Client: What is the target, and how does the starting design sit on it?

Consultant: The target is an ImmA/IrrE family metallo-endopeptidase from Shouchella clausii, possibly a single domain of it: MIKIFTEEAVKSEVQEIVNHYKTHDVYKLCDYLQIKVLPSNLGKSKCLLQYYKAKPIFHVHQELKHKRFYVAYLLGHFFFNFAPEQMMAFNKIKKREASIFATELLLPDYILYPHLNTIKGKSAEEIANFFDLPTLAIRIKMKSVSDEKLHFIRH

The binder is a 124-residue nanobody, numbered sequentially rather than by an antibody scheme: QVQLQESGGGLVQAGGSLRLSCTVSGRLSYFSSLGWFRQAAGKGREFVAAMSWSDGNTYHTDSVKGRFTISKDSAKNTMYLQMNSLKPEDTAVYYCAHVLIKEATSNIELYSNWGQGTQVTVSS

Folding the sequences together gives this model.
């Protein structure tokens, strides 16, 4: 049976990872996990998880904006144990779970909440620029905050 | 934050059996794996067996395959190592260890939480 994770469940597992490794820095996490991160020319692809001799390698397009988000996204696929040959064929549910993973790793509540006054009234694109994240990450994060905080940010 | 406690070690004659237990204090995440390692006197710590906590997949090192079986009781938060047909070469301190990676692994360097160990001594 394939397990499907809610946003709250993914957030909880990210908190366990951060507590275990004592960091949310994606490059430190990769070092601890013995994952190589290589800039590569991937054509139109943004990133790729490869297993070479059973060791994971993260390929991130060398000209990619927001590289740390895509390293976090690949960490999501790594932790959920997605098969590497399915990287380009990841189903929509697994792509969503990995995107939530990356968002909660890079924009946890304790990073977001001190800036609520600063981001109040700003568009998703403006908030994304402020945190140096893709706009997708802001849209995901806004679905995870309480209705009271969302109301505050929007109004 | 996960704490591990081994039990079940002891002295046994060759050909005998023992069952080791590793009880986990705290919550095991969906991404957790547990492993059994052992260290004989004067040697490095070596991999014995591991299992993915969420899906139950297991690996064993070749020298114990068919003789040792790793299993779990999720209600008791406990992993077991059933050791049959014990040989003097199996004499070691046995450790359980935890890694926050869903896929079970023999890579000792990734394991971060370790129990105190339990001595297994197999006499001829």
């Amino acid at each position: 049976m394939i397990k499907i994770f809610t946003e709250e469940a993914v957030k909880s597992e990210v908190q366990e990872i951060v507590n275990h490794y004592k960091t949310h820095d994606v490059y430190k996490l990769c070092d601890y996990l013995q994952i190589k991160v290589l800039p590569s020319n991937l054509g139109k692809s943004k990133c790729l998880l490869q297993y070479y001799k059973a060791k994971p390698i993260f390929h991130v397009h060398q000209e990619l904006k927001h590289k740390r988000f895509y390293v976090a996204y690949l960490l999501g696929h790594f932790f959920f144990n997605f098969a590497p040959e399915q990287m380009m064929a990841f189903n929509k549910i697994k792509k969503r779970e990995a995107s939530i993973f990356a968002t909660e790793l890079l924009l946890p509540d304790y990073i977001l909440y001190p800036h609520l006054n600063t981001i109040k009234g700003k568009s998703a694109e403006e908030i994304a620029n402020f945190f140096d994240l893709p706009t997708l990450a802001i849209r995901i994060k806004m679905k995870s905050v309480s209705d009271e905080k969302l109301h505050f940010i929007r109004h | 934050q996960v704490q591990l406690q081994e039990s079940g070690g002891g002295l046994v004659q060759a050909g005998g059996s023992l069952r080791l237990s590793c009880t986990v204090s705290g919550r095991l995440s969906y991404f957790s794996s547990l492993g059994w390692f052992r260290q004989a006197a004067g040697k490095g710590r070596e991999f014995v067996a591991a299992m993915s906590w969420s899906d139950g997949n297991t690996y064993h090192t070749d020298s114990v395959k068919g003789r040792f079986t790793i299993s779990k009781d999720s209600a008791k938060n406990t992993m077991y190592l059933q050791m049959n047909s014990l040989k003097p070469e199996d004499t070691a301190v046995y450790y359980c260890a935890h890694v926050l990676i869903k896929e079970a692994t023999s890579n000792i360097e990734l394991y971060s939480n370790w129990g105190q160990g339990t001595q297994v001594t197999v006499s001829s």

All structures and outcomes here are computed predictions, and none is a laboratory measurement.

Two binder loops meet a largely helical surface. In CDR1, R27 forms salt bridges with the target's E13 and E16, S29 hydrogen-bonds to E13, Y30 rests against K3 and F5, and F31 nestles among E13, I17, F79 and F80. In CDR3, L100 lies against the target's I17, H20 and Y21, I101 against L33 and F78, K102 against N81, and L110 against L33 and Q34. The binder's N107 and E109 hydrogen-bond to Q34, and S112 to H20.

Client: Each step mutates the binder and is judged against the best design so far. What do E103R and L110I do together?

Consultant: The pair is predicted to weaken binding greatly. In CDR3, E103 only grazed the target's N81, while L110 covered L33 and Q34. The variant has no reliable pose, so its contacts are unknown, and this step alone cannot separate the mutations. The starting design stays.

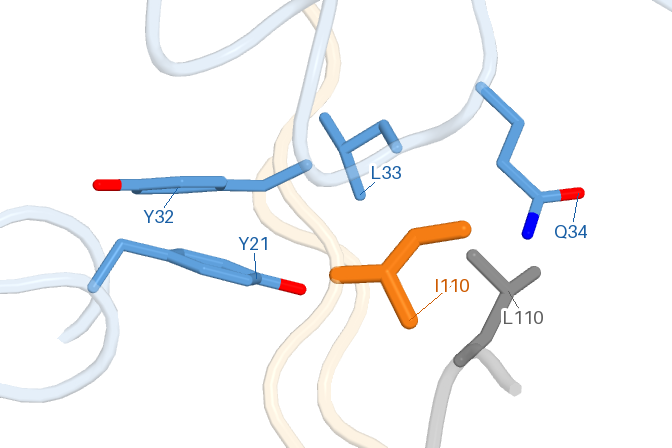
L110I, laid onto the earlier design's pose near target Y21, Y32, L33 and Q34, with the old side chain gray, the new one orange and target residues blue. Throughout, dashed lines are the polar contacts of just the one model drawn; the description keeps to bonds found in a majority of the models.

Client: And E103R by itself?

Consultant: That is predicted to strengthen binding greatly, and it becomes the best design so far. Arginine reaches the target's Y51, on a strand, and lies against N81. Its long chain and flat charged tip plausibly suit an aromatic ring and an amide. This also implicates L110I in the previous step: isoleucine branches nearer the backbone than leucine and may fit poorly against L33.

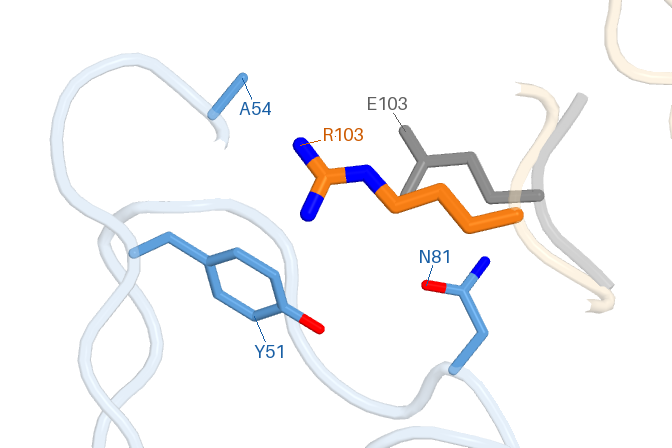
E103R beside target Y51, A54 and N81.

Client: What about R103S?

Consultant: Expect a much weaker binder. Serine touches the target's F82 but gives up both Y51 and N81, probably because it is too short to span the gap. Arginine stays.

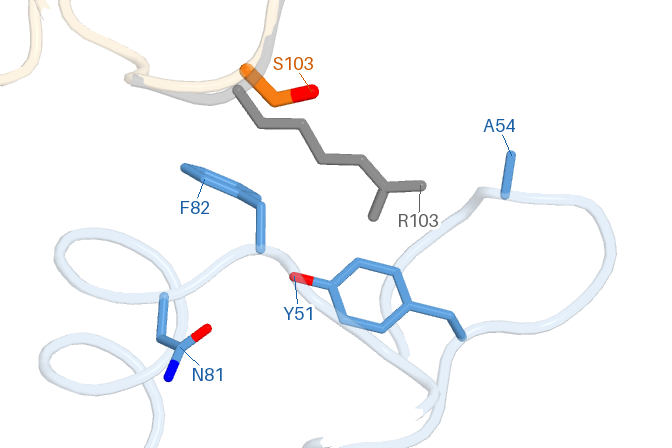
R103S with target Y51, A54, N81 and F82.

Client: How does L100E fare?

Consultant: It is predicted to weaken binding sharply and is dropped. Leucine sat against the target's I17, H20 and Y21, with its backbone hydrogen-bonded to Y21. The glutamate variant cannot be placed with confidence. Burying a charge on that mostly nonpolar helix face is likely costly.

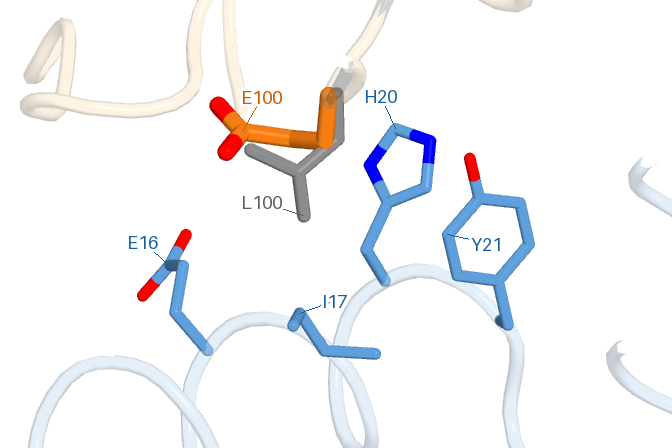
L100E, laid onto the earlier design's pose, with target E16, I17, H20 and Y21.

Client: Next is N107S.

Consultant: This variant is expected to be a far weaker binder, so N107 remains. Asparagine hydrogen-bonded to the target's Q34, whereas serine makes no lasting contact. The binder's E109 now leans against Q34, evidently without compensating. Being polar seems insufficient here without the amide's reach.

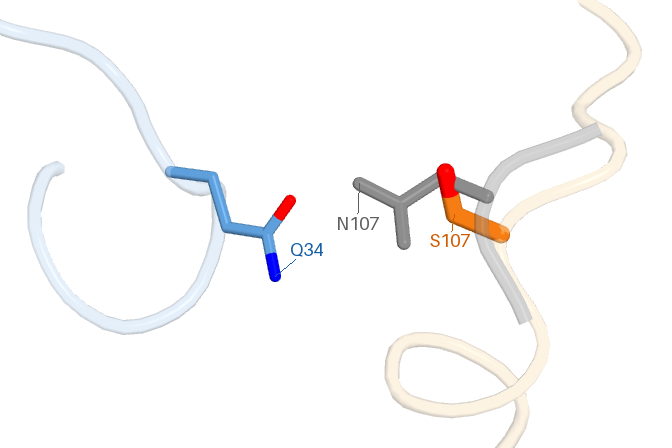
N107S next to target Q34.

Client: What happens with F31Q and E109S?

Consultant: Together they are predicted to weaken binding substantially, and neither is kept. F31 filled the patch formed by the target's E13, I17, F79 and F80, and E109 hydrogen-bonded to Q34. No dependable pose emerges. Losing a nonpolar ring or shortening a hydrogen-bond partner could each be responsible.

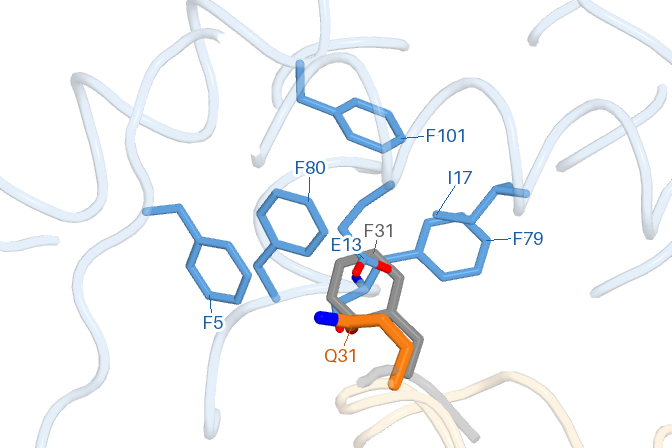
F31Q among target F5, E13, I17, F79, F80 and F101.

Client: And F31N with S112N?

Consultant: That combination is expected to be a much weaker binder and is set aside. Its position on the target is uncertain. Asparagine would offer little to the greasy patch around F31, and replacing S112 could disturb the hydrogen bond to the target's H20. Their separate effects are unknown.

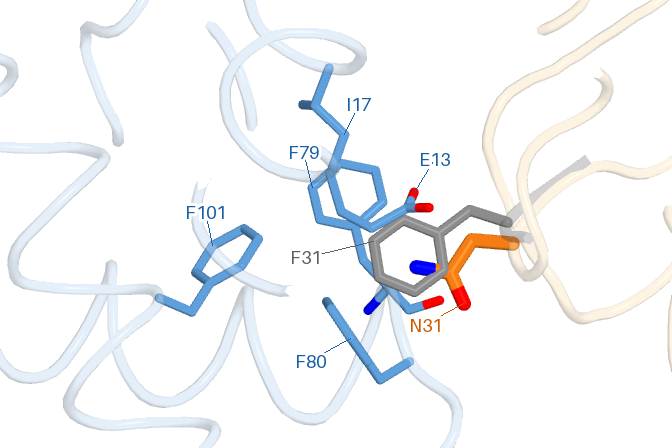
F31N among target E13, I17, F79, F80 and F101.

Client: What do Y30V and I101A give?

Consultant: They are predicted to weaken binding by a wide margin, so both are discarded. Y30 covered the target's K3 and F5, and I101 covered L33 and F78. With both shrunk, no convincing arrangement is found. Lost nonpolar surface is a reasonable explanation, though it could matter at either site or both.

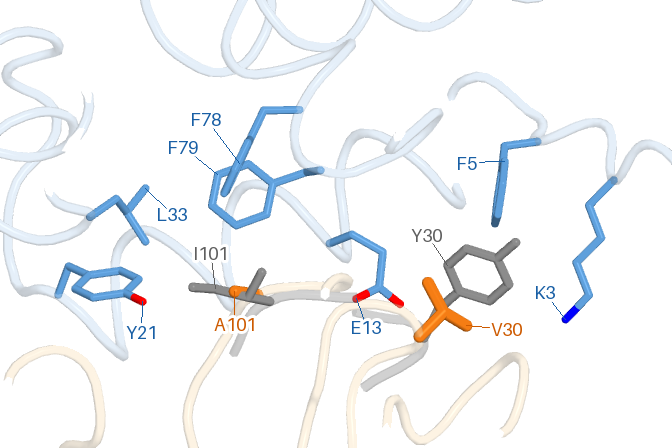
Y30V and I101A with target K3, F5, E13, Y21, L33, F78 and F79.

Client: How about I101L?

Consultant: It is predicted to weaken binding greatly, and isoleucine stays. Leucine still meets the target's L33 and F78 and even adds F79, so the contacts do not explain the result. Isoleucine's branching may matter for the fit or for the shape of CDR3.

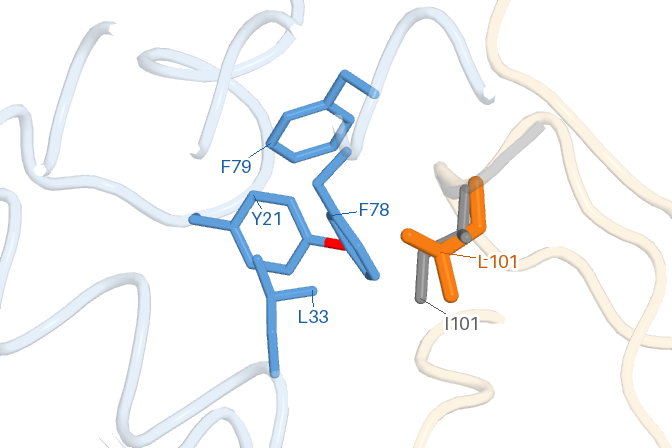
I101L with target Y21, L33, F78 and F79.

Client: What does L100Y do?

Consultant: It yields what is expected to be a far weaker binder, and is not carried forward. Leucine's fit against the target's I17, H20 and Y21 gives way to an unresolved pose. Tyrosine may be too bulky or too polar at its tip. With the glutamate result, this suggests a site suited to a compact nonpolar side chain.

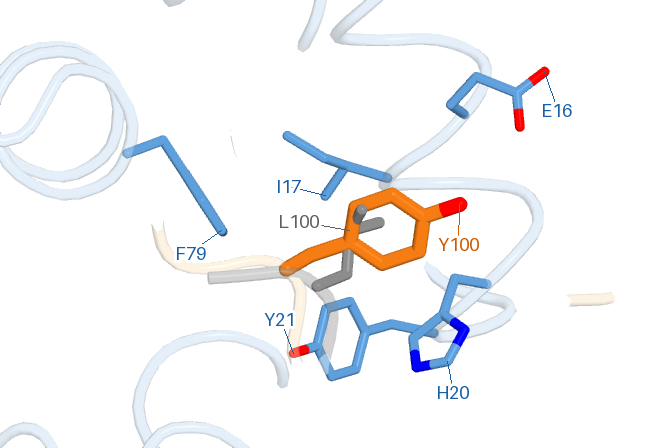
L100Y with target E16, I17, H20, Y21 and F79.

Client: Then F31Y and N107R?

Consultant: These are predicted to weaken binding markedly, and the best design so far is unchanged. The variant lacks a trustworthy pose. Tyrosine would bring a hydroxyl into the patch at the target's I17, F79 and F80, while arginine would replace the amide that bonds to Q34. Position 107 has already proved sensitive alone, so the ring change cannot be singled out.

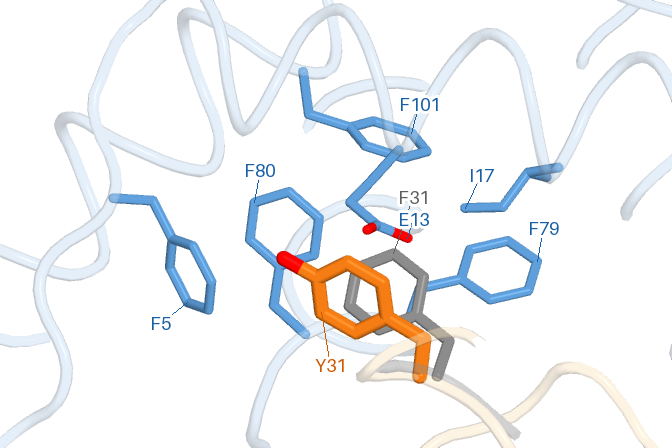
F31Y among target F5, E13, I17, F79, F80 and F101.

Client: What about S112T?

Consultant: It is predicted to leave binding about the same. Threonine keeps a hydroxyl and preserves serine's hydrogen bond to the target's H20, and its extra methyl seems to make little difference. With no clear gain, serine stays.

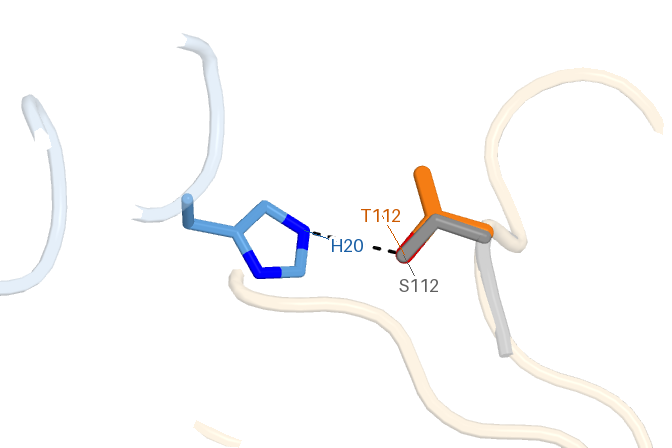
S112T beside target H20.

Client: How do L100R and L110P fare?

Consultant: The result is expected to be a much weaker binder, and both leucines are retained. One lay against the target's I17, H20 and Y21, the other against L33 and Q34; the variant's contacts cannot be established. Arginine brings charge to a nonpolar site and proline constrains the backbone, so either could be at fault.

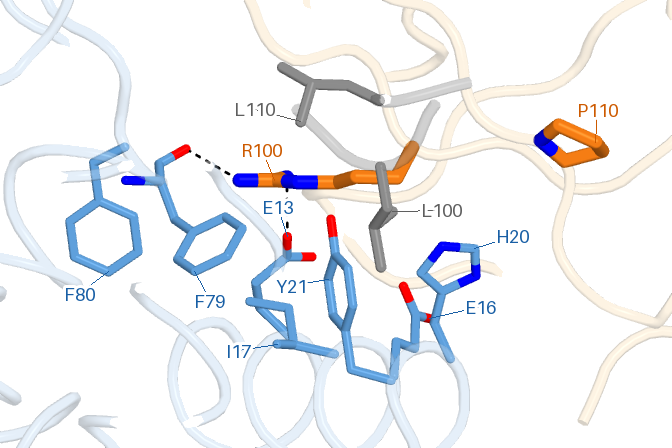
L100R and L110P, in a view showing target E13, E16, I17, H20, Y21, F79 and F80.

Client: And Y30W with R103K?

Consultant: This pair is predicted to strengthen binding, and it becomes the best design so far. Tryptophan keeps tyrosine's contacts with the target's K3 and F5 and extends to F80 and F82, as a larger ring might among aromatic neighbours. Lysine holds on to N81 but loses Y51, while the binder's K102 gains a hydrogen bond to the N81 backbone. The broader aromatic contact is a plausible cause, but neither mutation is isolated.

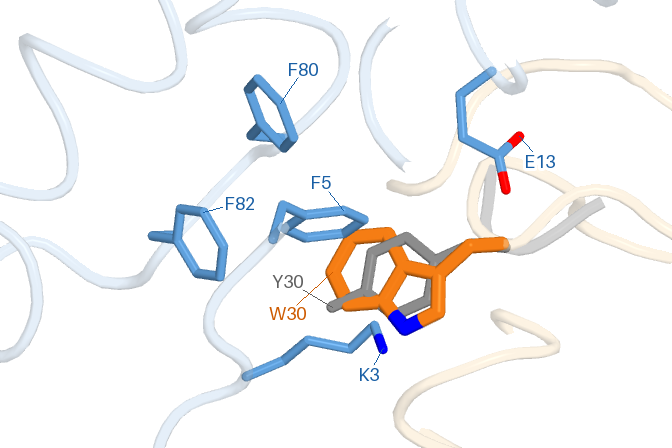
Y30W with target K3, F5, E13, F80 and F82.

Client: What does R27H do?

Consultant: It is expected to be a similarly strong binder. Arginine formed salt bridges with the target's E13 and E16, while histidine only brushes E16. Those bridges may contribute little overall, perhaps because water competes for the charges. R27 stays.

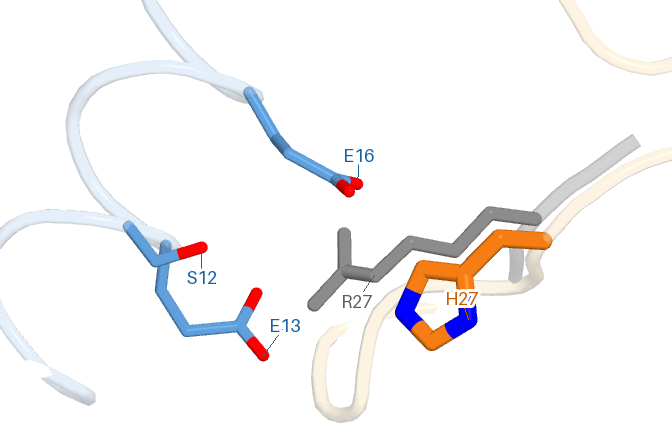
R27H near target S12, E13 and E16.

Client: What about L100K and K102R?

Consultant: They are predicted to weaken binding heavily and are not adopted. In the best design so far, L100 touches the target's E16, I17, H20 and Y21, and K102 hydrogen-bonds to the backbone of F80 and N81. The variant has no credible pose. A charge at 100 fits the earlier pattern, though arginine's broader tip at 102 could also contribute.

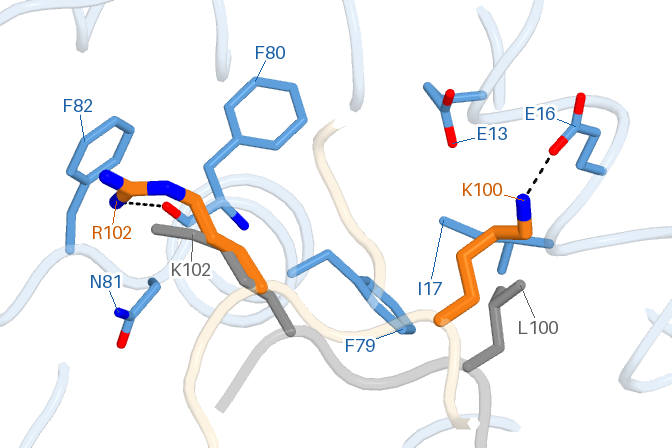
L100K and K102R with target E13, E16, I17, F79, F80, N81 and F82.

Client: And N113L?

Consultant: It is expected to be a far weaker binder, so asparagine stays. N113 only skimmed the target's H20, and leucine makes no consistent contact. Over in CDR1, W30 loses the target's F82 and F31 loses a contact with F101. That suggests N113 helps position the loops, although the mechanism is unclear.

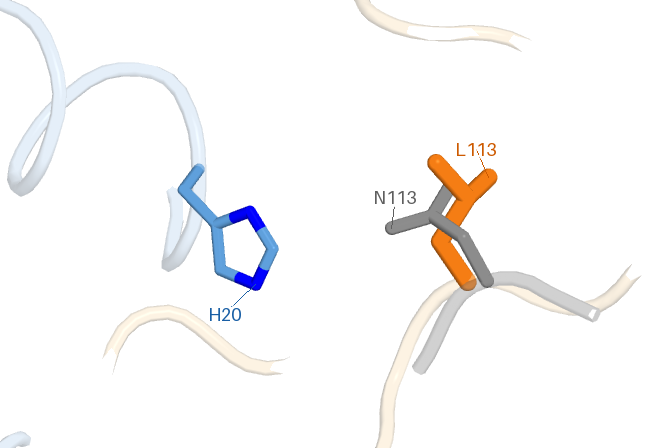
N113L near target H20.

Client: Which design comes out best overall?

Consultant: The one carrying Y30W and E103K relative to the start. It is expected to be a much stronger binder than the starting design, and its interface is modelled with confidence: QVQLQESGGGLVQAGGSLRLSCTVSGRLSWFSSLGWFRQAAGKGREFVAAMSWSDGNTYHTDSVKGRFTISKDSAKNTMYLQMNSLKPEDTAVYYCAHVLIKKATSNIELYSNWGQGTQVTVSS

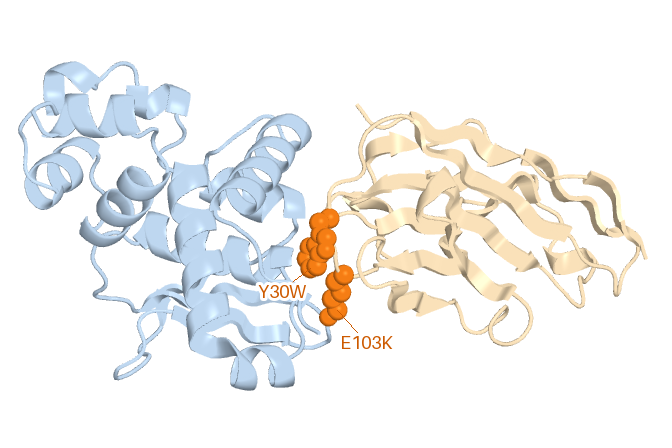
The whole final complex, with the target pale blue, the binder pale orange and the side chains that differ from the start as orange spheres.

Client: So what does this target want from a binder?

Consultant: The predictions favor closely fitted nonpolar side chains: L100 against the target's I17, H20 and Y21, I101 against L33 and F78, and L110 against L33 and Q34. In CDR1 they favor the aromatic pair W30 and F31 over the target's phenylalanines, though both positions change only alongside other mutations.

Around that core, they favor a long, positively charged side chain at binder position 103 near the target's N81, and asparagine at 107 for Q34. K102 and E109 supply further hydrogen bonds whose individual worth is unknown. Position 112 accepts serine or threonine for H20, and 27 accepts arginine or histidine.

They argue against charge or a bulky ring at 100, serine at 103 or 107, swapping leucine and isoleucine at 101 or 110, and leucine at 113, even though that position hardly meets the target.